Designing a minibinder against phosphoglycerate mutase GpmB

The site on phosphoglycerate mutase GpmB from Calidithermus posed a problem of charge and shape. It was rich in arginine, whose positive tip can pair with a carboxylate and whose hydrocarbon stem can rest against nonpolar groups. A 65-residue minibinder had to accommodate both features.

Target sequence: MAPRFLYLIRHGQYETANAPDERGGGLTELGKLQAQHTAERLRWLEVRCIHHSSLRRASQTARILARGFPGVPLRPSRLLWETIPVIPPGYEAQFGDRVPEGAEEQAAQAFERYFKPAREPRLELIVAHGNLIRYFVCRALGLPPEAWLRMEMHHCGISQVVVLPDGRPHLIAHNDTGHLPYAIQTLS

Starting binder: MITLSNKTFKNPDEFFEEYGIKDEDELDKFVAEAVANDEIDEGIEEMIDKYEDLLDKEEEEELEQ

Here is the predicted structure of the unmutated complex.
């Protein structure tokens, strides 16, 4: 087995109103700019695959990133859709009826699919969402999964995890925004 | 439009035959065009999910030998 490096990227800022379908709204002009800065930051990496949520905001972000990696496969997935992966204690009233059926199982399946060692050293991008990426970080650190709400994740922030050859994930960085001028950094 | 399928596959050649795709390069171009044109649908999502499952299964089998 060999290490797998994962760059977890939250989609850019997007339109939250008047979504045309279940895949949601697309990126704002600011969201596109955030994705362009992200593509520039990553251009020196030898990316083997771009996995992404098939929600519109994430697929549009992935498309912009892909311009910097000609020939790199895109892999849309419903497993990477935004969800509420677990309700933290004391937040039942806030989230209770908003949790999609199967949300915890989806998030766990996504973690198991992507956070594994490789046959050869490889680096992959995962373009996804704020709740899900924070859940992945909790899982990678062995934290209680409900701790996800205690972290922040900017639009186009970058988290890095390496999965070691023995299957242990190590967090390298969470919510790196060094590629984004402060004036264009936005949160949920 | 890709038709949803309940079939599982033994190897990549069987997968490509079922979906009418020549090879991984053609799959990648098809997916990239769908992303670029905002044409991702449930059929494409399931197709990719099955392909990823097939690759995962092959990797697991090689490690267990």

All structures and effects on binding were computed, and none was tested by experiment. Each round mutated the best design so far, called the parent. Mutated residues belonged to the binder, and the partners they touched belonged to the target.

Round 1. The starting design received T8E, E45D and I48Q. T8 had no lasting target contact, E45 hydrogen-bonded to S54 and formed a salt bridge with R78, and I48 lay against R75 and P76. Under these mutations, predicted affinity went down. D45 kept the hydrogen bond but paired with R23, while Q48 retained both neighbors. The shorter acid may have been less suited to reaching the charge of R78.

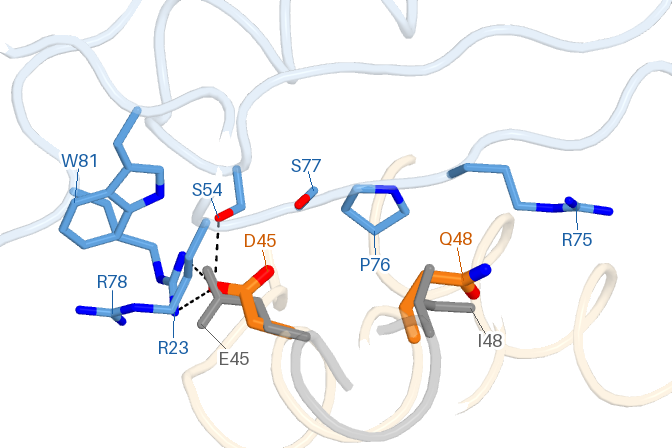
E45D and I48Q near target S54, R75, P76 and R78, with old side chains gray, new ones orange and target residues blue. Dashes in these pictures mark polar contacts in a single prediction; the description keeps to bonds found in a majority of the models.

Round 2. Next came M1K, I48Q and L63M. The binder's M1 lay off the interface, I48 covered R75 and P76, and L63 touched the target's M1. The changes seemed to hurt modeled binding. M63 kept its partner, but Q48 lost P76 and binder V31 lost target L74. Reduced nonpolar contact was a possible cause.

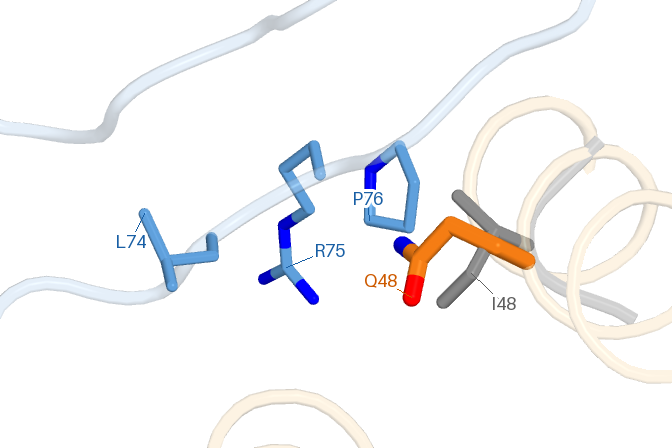
I48Q beside target L74, R75 and P76.

Round 3. D28G, E45Y and E62S replaced acids that paired with R75, R78 and R119, respectively; D28 also touched P73, and E45 bonded to S54. Following these mutations, the complex was predicted to be far less stable. The variant could not be placed reliably on the target. Removing negative charge across a positive surface probably contributed.

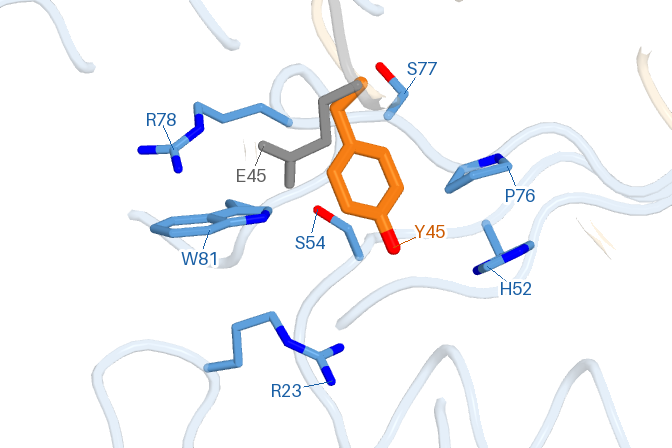
E45Y overlaid on the parent's pose, near target S54, R78 and W81.

Round 4. I48P and E59R altered residues of helix 3, the first resting on R75 and P76 and the second on R119. Under this pair, computed affinity fell sharply. P48 lost P76, R59 brought positive charge near target K116, and binder D56 lost its salt bridge to R113. Proline lacks the amide hydrogen that a helix needs, so distortion may have compounded repulsion.

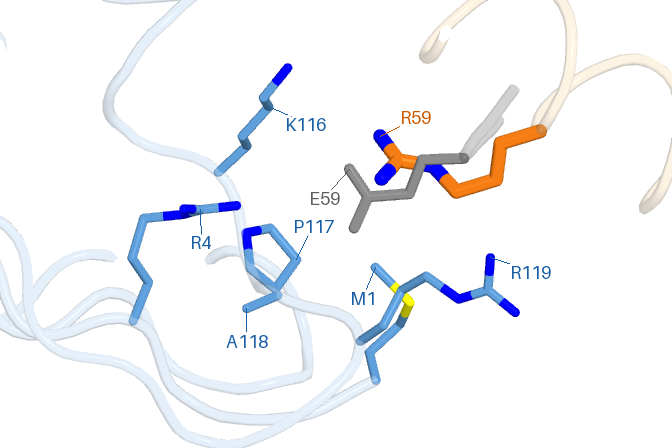
E59R near target R4, K116 and R119.

Round 5. A36I, E45G and E62R were combined. The backbone of A36 bonded to R63, E45 engaged S54 and R78, and E62 paired with R119. The changes seemed to hurt predicted binding. I36 preserved the backbone bond, but G45 only grazed the target and R62 faced the like charge of R119. The lost salt bridges offered a likely explanation.

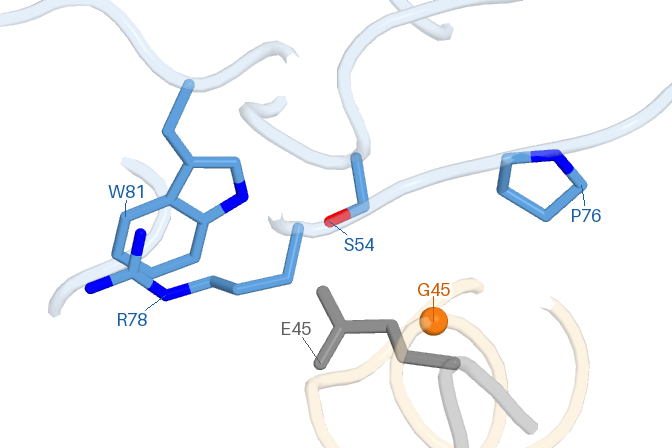
E45G near target S54, P76 and R78.

Round 6. I44K replaced a residue that just brushed P76, and E62I replaced the acid paired with R119. Following these mutations, the modeled complex was less stable. K44 found no lasting partner, I62 touched R119 without complementing its charge, and binder E24 lost its bridge to R75. Weaker electrostatic attraction may have been responsible.

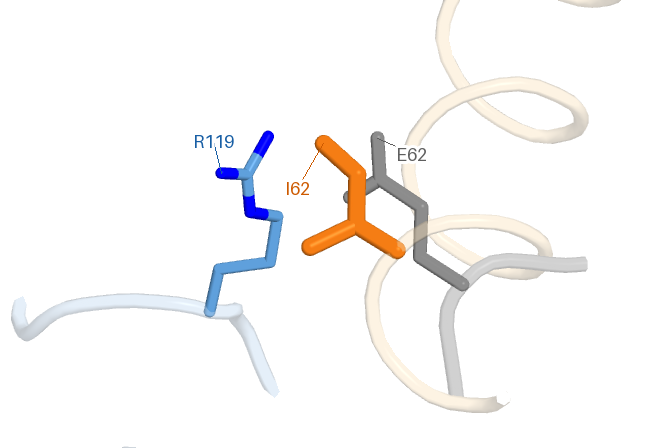
E62I beside target R119.

Round 7. I48R changed the side chain lying against R75 and P76, while E62D shortened the acid paired with R119. Under these mutations, predicted affinity dropped steeply. D62 kept its salt bridge, whereas R48 lost P76 and set a positive charge beside R75. That repulsion was the more plausible cause, although it was not tested alone.

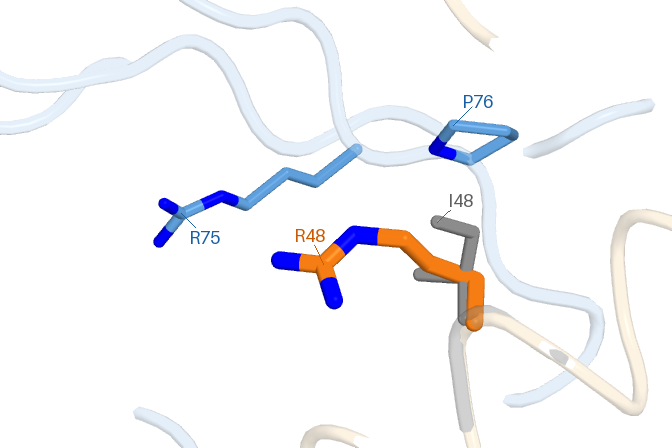
I48R beside target R75 and P76.

Round 8. S5T altered a loop residue away from the target, and E52Q neutralized an acid that paired with R75. The changes seemed to help modeled binding, and both passed into a new parent. T5 stayed off the interface, while Q52 lay against R113. With binder E24 and D28 already serving R75, another nearby acid may have been dispensable, but the contacts did not clearly explain the gain.

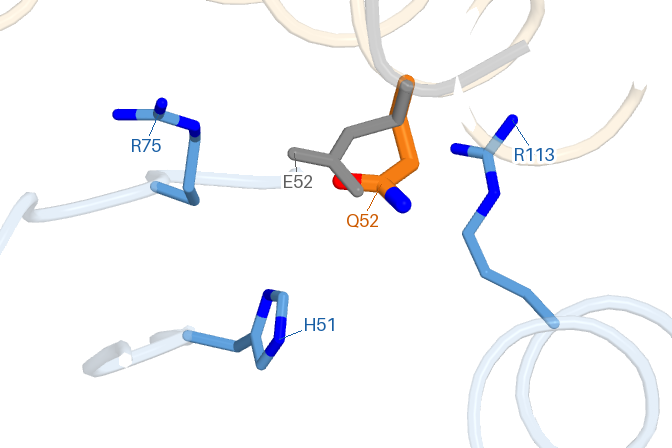
E52Q among target H51, R75 and R113.

Round 9. E24Q, D28E and V35A all fell in helix 2. E24 and D28 paired with R75, D28 also touched P73, and V35 nestled against S59, R63 and L74. Following these mutations, the complex was predicted to be much less stable. Neither Q24 nor E28 bridged to R75, and A35 scarcely reached the target. The helix had apparently lost both electrostatic and nonpolar support.

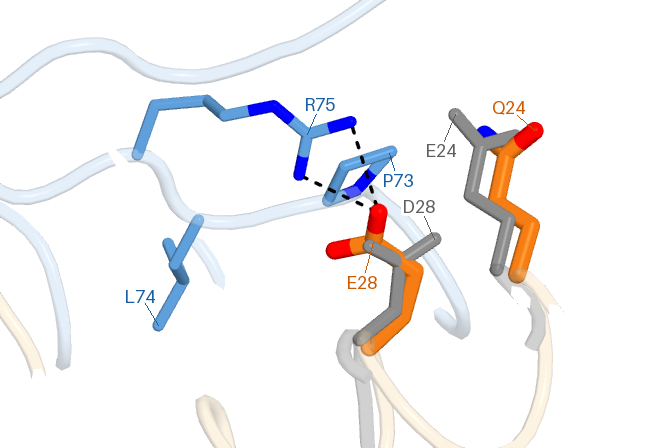
D28E and E24Q near target P73, L74 and R75.

Round 10. D28E returned with I40N and E42T. D28 engaged P73 and R75, I40 rested on P76, and E42 sat near the like charge of target E22. Under this combination, computed affinity went down markedly. E28 kept its partners, the backbone of N40 bonded to R23, and T42 bonded to R78, but position 40 no longer touched P76. The new hydrogen bonds may have been poor compensation for that nonpolar contact.

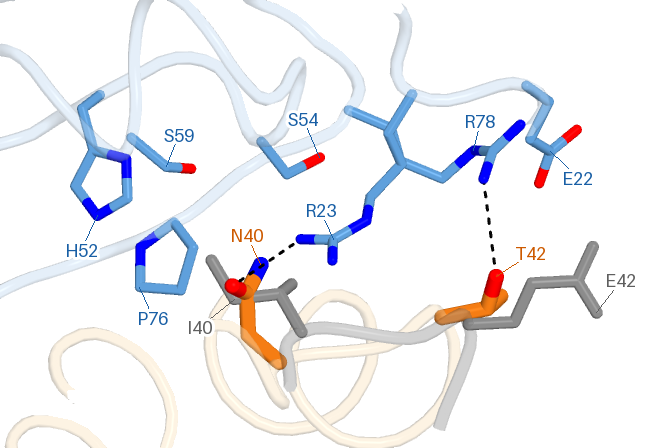
I40N and E42T near target E22, R23, P76 and R78.

Round 11. D41Q, D49W and Y51D were introduced together. D41 had no regular partner, D49 paired with R113, and Y51 grazed R75. The changes seemed to hurt predicted binding severely. No dependable arrangement of the complex emerged, so new contacts could not be read. Exchanging a salt bridge for a bulky ring may have mattered, as may the loss of a tyrosine that could have supported the binder's fold.

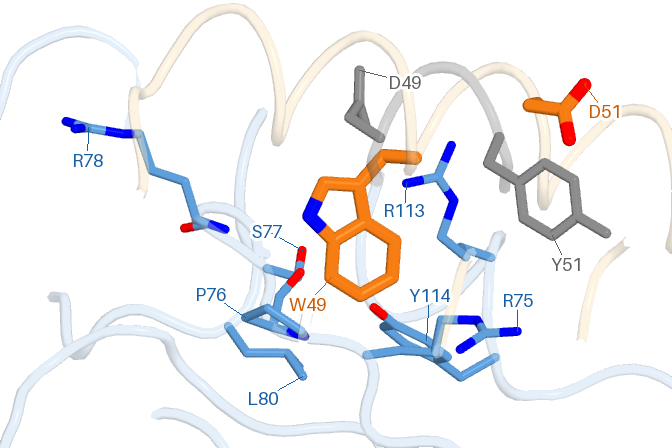
D49W and Y51D overlaid on the parent's pose, near target R75, R78 and R113.

Round 12. I21F was combined with I48Q and L63M. I21 lay off the interface, I48 touched R75 and P76, and L63 touched the target's M1. Following these mutations, the modeled complex was more stable, and all three were carried forward. Q48 retained P76, while M63 reached A118 and R119 as well as M1; F21 made no lasting target contact. The flexible methionine may have fitted this edge better. However, I48Q and L63M had also appeared in the unfavorable round 2, so any benefit seemed to depend on the surrounding sequence.

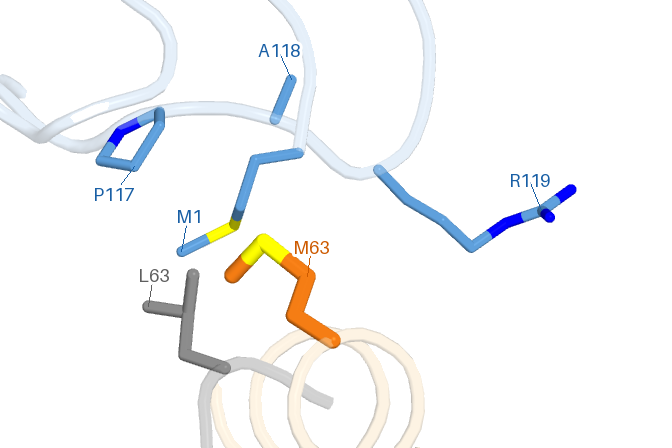
L63M near target M1, A118 and R119.

Round 13. The new parent received E24Y, E42Y and E62R. E24 paired with R75, E42 had no consistent partner, and E62 paired with R119. Under these mutations, predicted affinity declined. Y42 touched R78, but Y24 left the interface and R62 again confronted R119. The added aromatic contact probably could not offset the lost charge pairs.

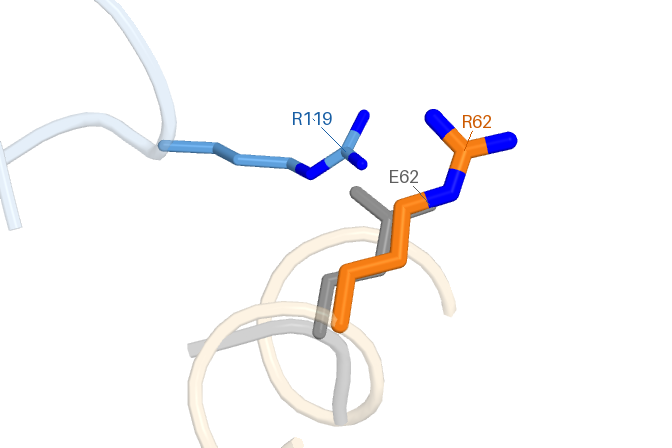
E62R beside target R119.

Round 14. A36Y enlarged a residue touching R63, and E62W replaced the acid paired with R119. The changes seemed to do essentially nothing to modeled binding, and the parent was kept. Y36 lay against R63 and bonded to it through the backbone, W62 rested on R119, and binder E59 gained a bridge to K116. These contacts may have balanced the lost charge pair, suggesting that an acid at 62 was not essential.

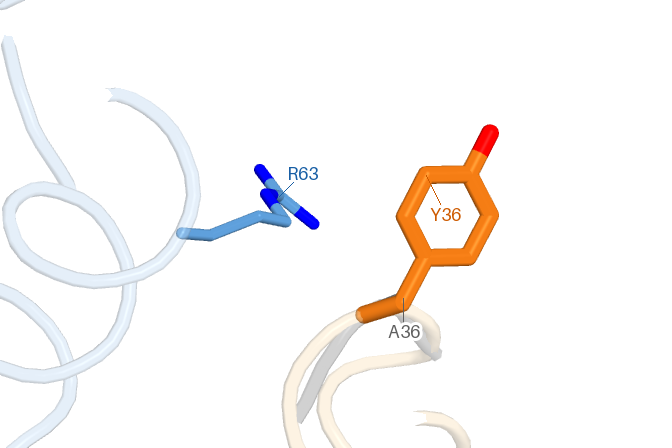
A36Y beside target R63.

Round 15. E45F and E59D came next. E45 bonded to S54 and paired with R78, while E59 paired with R4 and bonded to the backbone of R119. Following these mutations, the computed complex was far less stable. F45 touched the same neighbors without the polar bonds, and D59 paired with K116 and R119 in place of R4. The loss despite these new bridges suggested that placement of the carboxylates mattered.

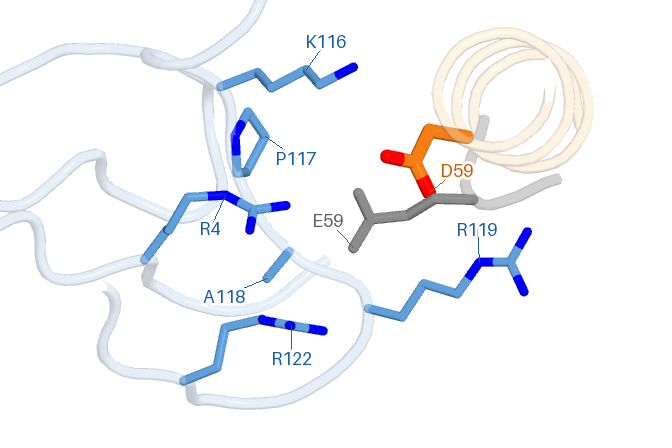
E59D among target R4, K116 and R119.

Round 16. E24P replaced an acid paired with R75, and I40P replaced a loop residue resting on S54 and P76. Under this pair, predicted affinity fell heavily. P24 lost touch with the target, and P40 retained only P76. Besides removing these interactions, the prolines may have constrained the backbone unfavorably.

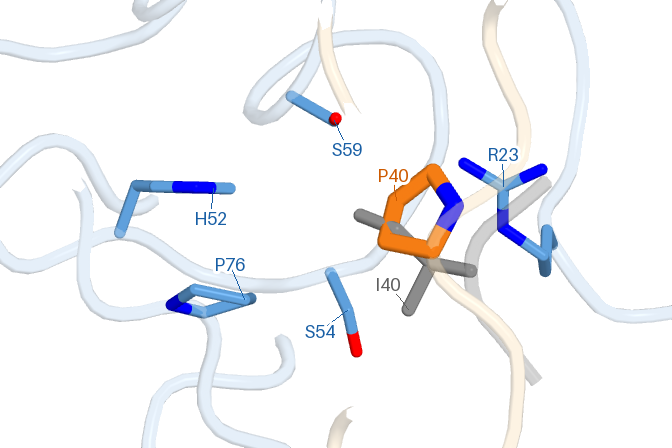
I40P near target R23, S54 and P76.

Round 17. E45S, Q52L and E59L were made together. E45 engaged S54 and R78, Q52 lay against R113, and E59 engaged R4 and R119. The changes seemed to hurt modeled binding. L52 kept its neighbor, but S45 made only glancing contact, and L59 touched K116 and R119 without polar bonds. Loss of the glutamates was the likeliest reason.

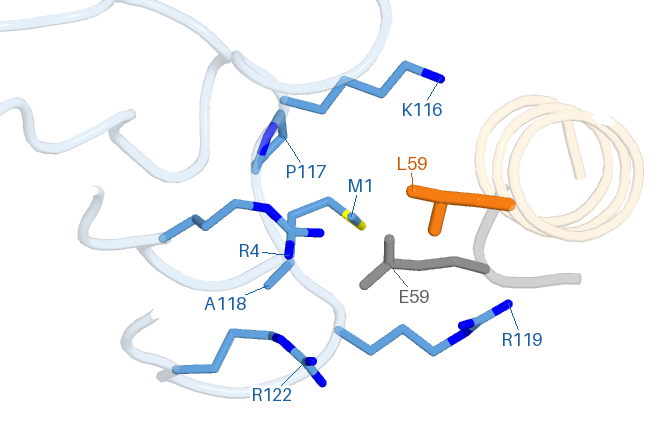
E59L near target R4, K116 and R119.

Round 18. Q48D altered the residue against P76, and E59L again replaced the acid engaging R4 and R119. Following these mutations, the complex was predicted to be less stable. D48 shifted to R75 without forming a salt bridge, and L59 touched target M1 and K116. The added acid apparently did not make up for losing the R4 pairing and the P76 contact.

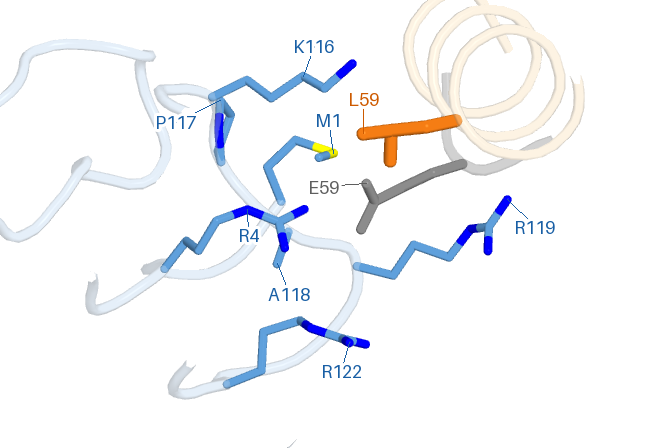
E59L among target M1, R4, K116 and R119.

The best design came from round 12 and carried S5T, I21F, I48Q, E52Q and L63M. It was predicted to bind far better than the start, with a confidently modeled interface.

Final binder: MITLTNKTFKNPDEFFEEYGFKDEDELDKFVAEAVANDEIDEGIEEMQDKYQDLLDKEEEEEMEQ

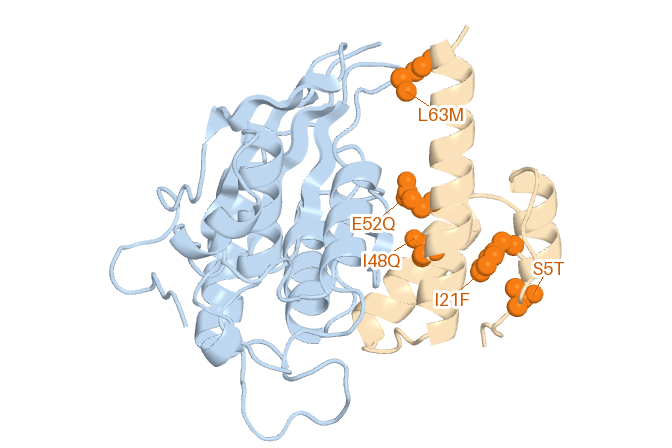
The final complex, with the target pale blue, the binder pale orange and side chains that differ from the start shown as orange spheres.

The predictions favored well-placed acids facing the target's positive residues. Binder E24 paired with R75, D38 with R23 and R56, E45 with R78, E59 with R4, and E62 with R119. Binder D49, D53 and D56 gathered around R113, with D56 also reaching K116. Every variant that replaced E24, E45 or E59 fared worse, although other mutations always accompanied the change. Position 62 appeared more forgiving, accepting tryptophan alongside A36Y.

Between the charges, the models favored uncharged contacts: binder V31, I40 and Q48 against P76, V35 against S59 and L74, Q52 against R113, and M63 against the target's M1, A118 and R119. They argued against arginine at binder positions 48, 59 and 62, proline at 24, 40 and 48, and a smaller side chain at 35 or a polar one at 40.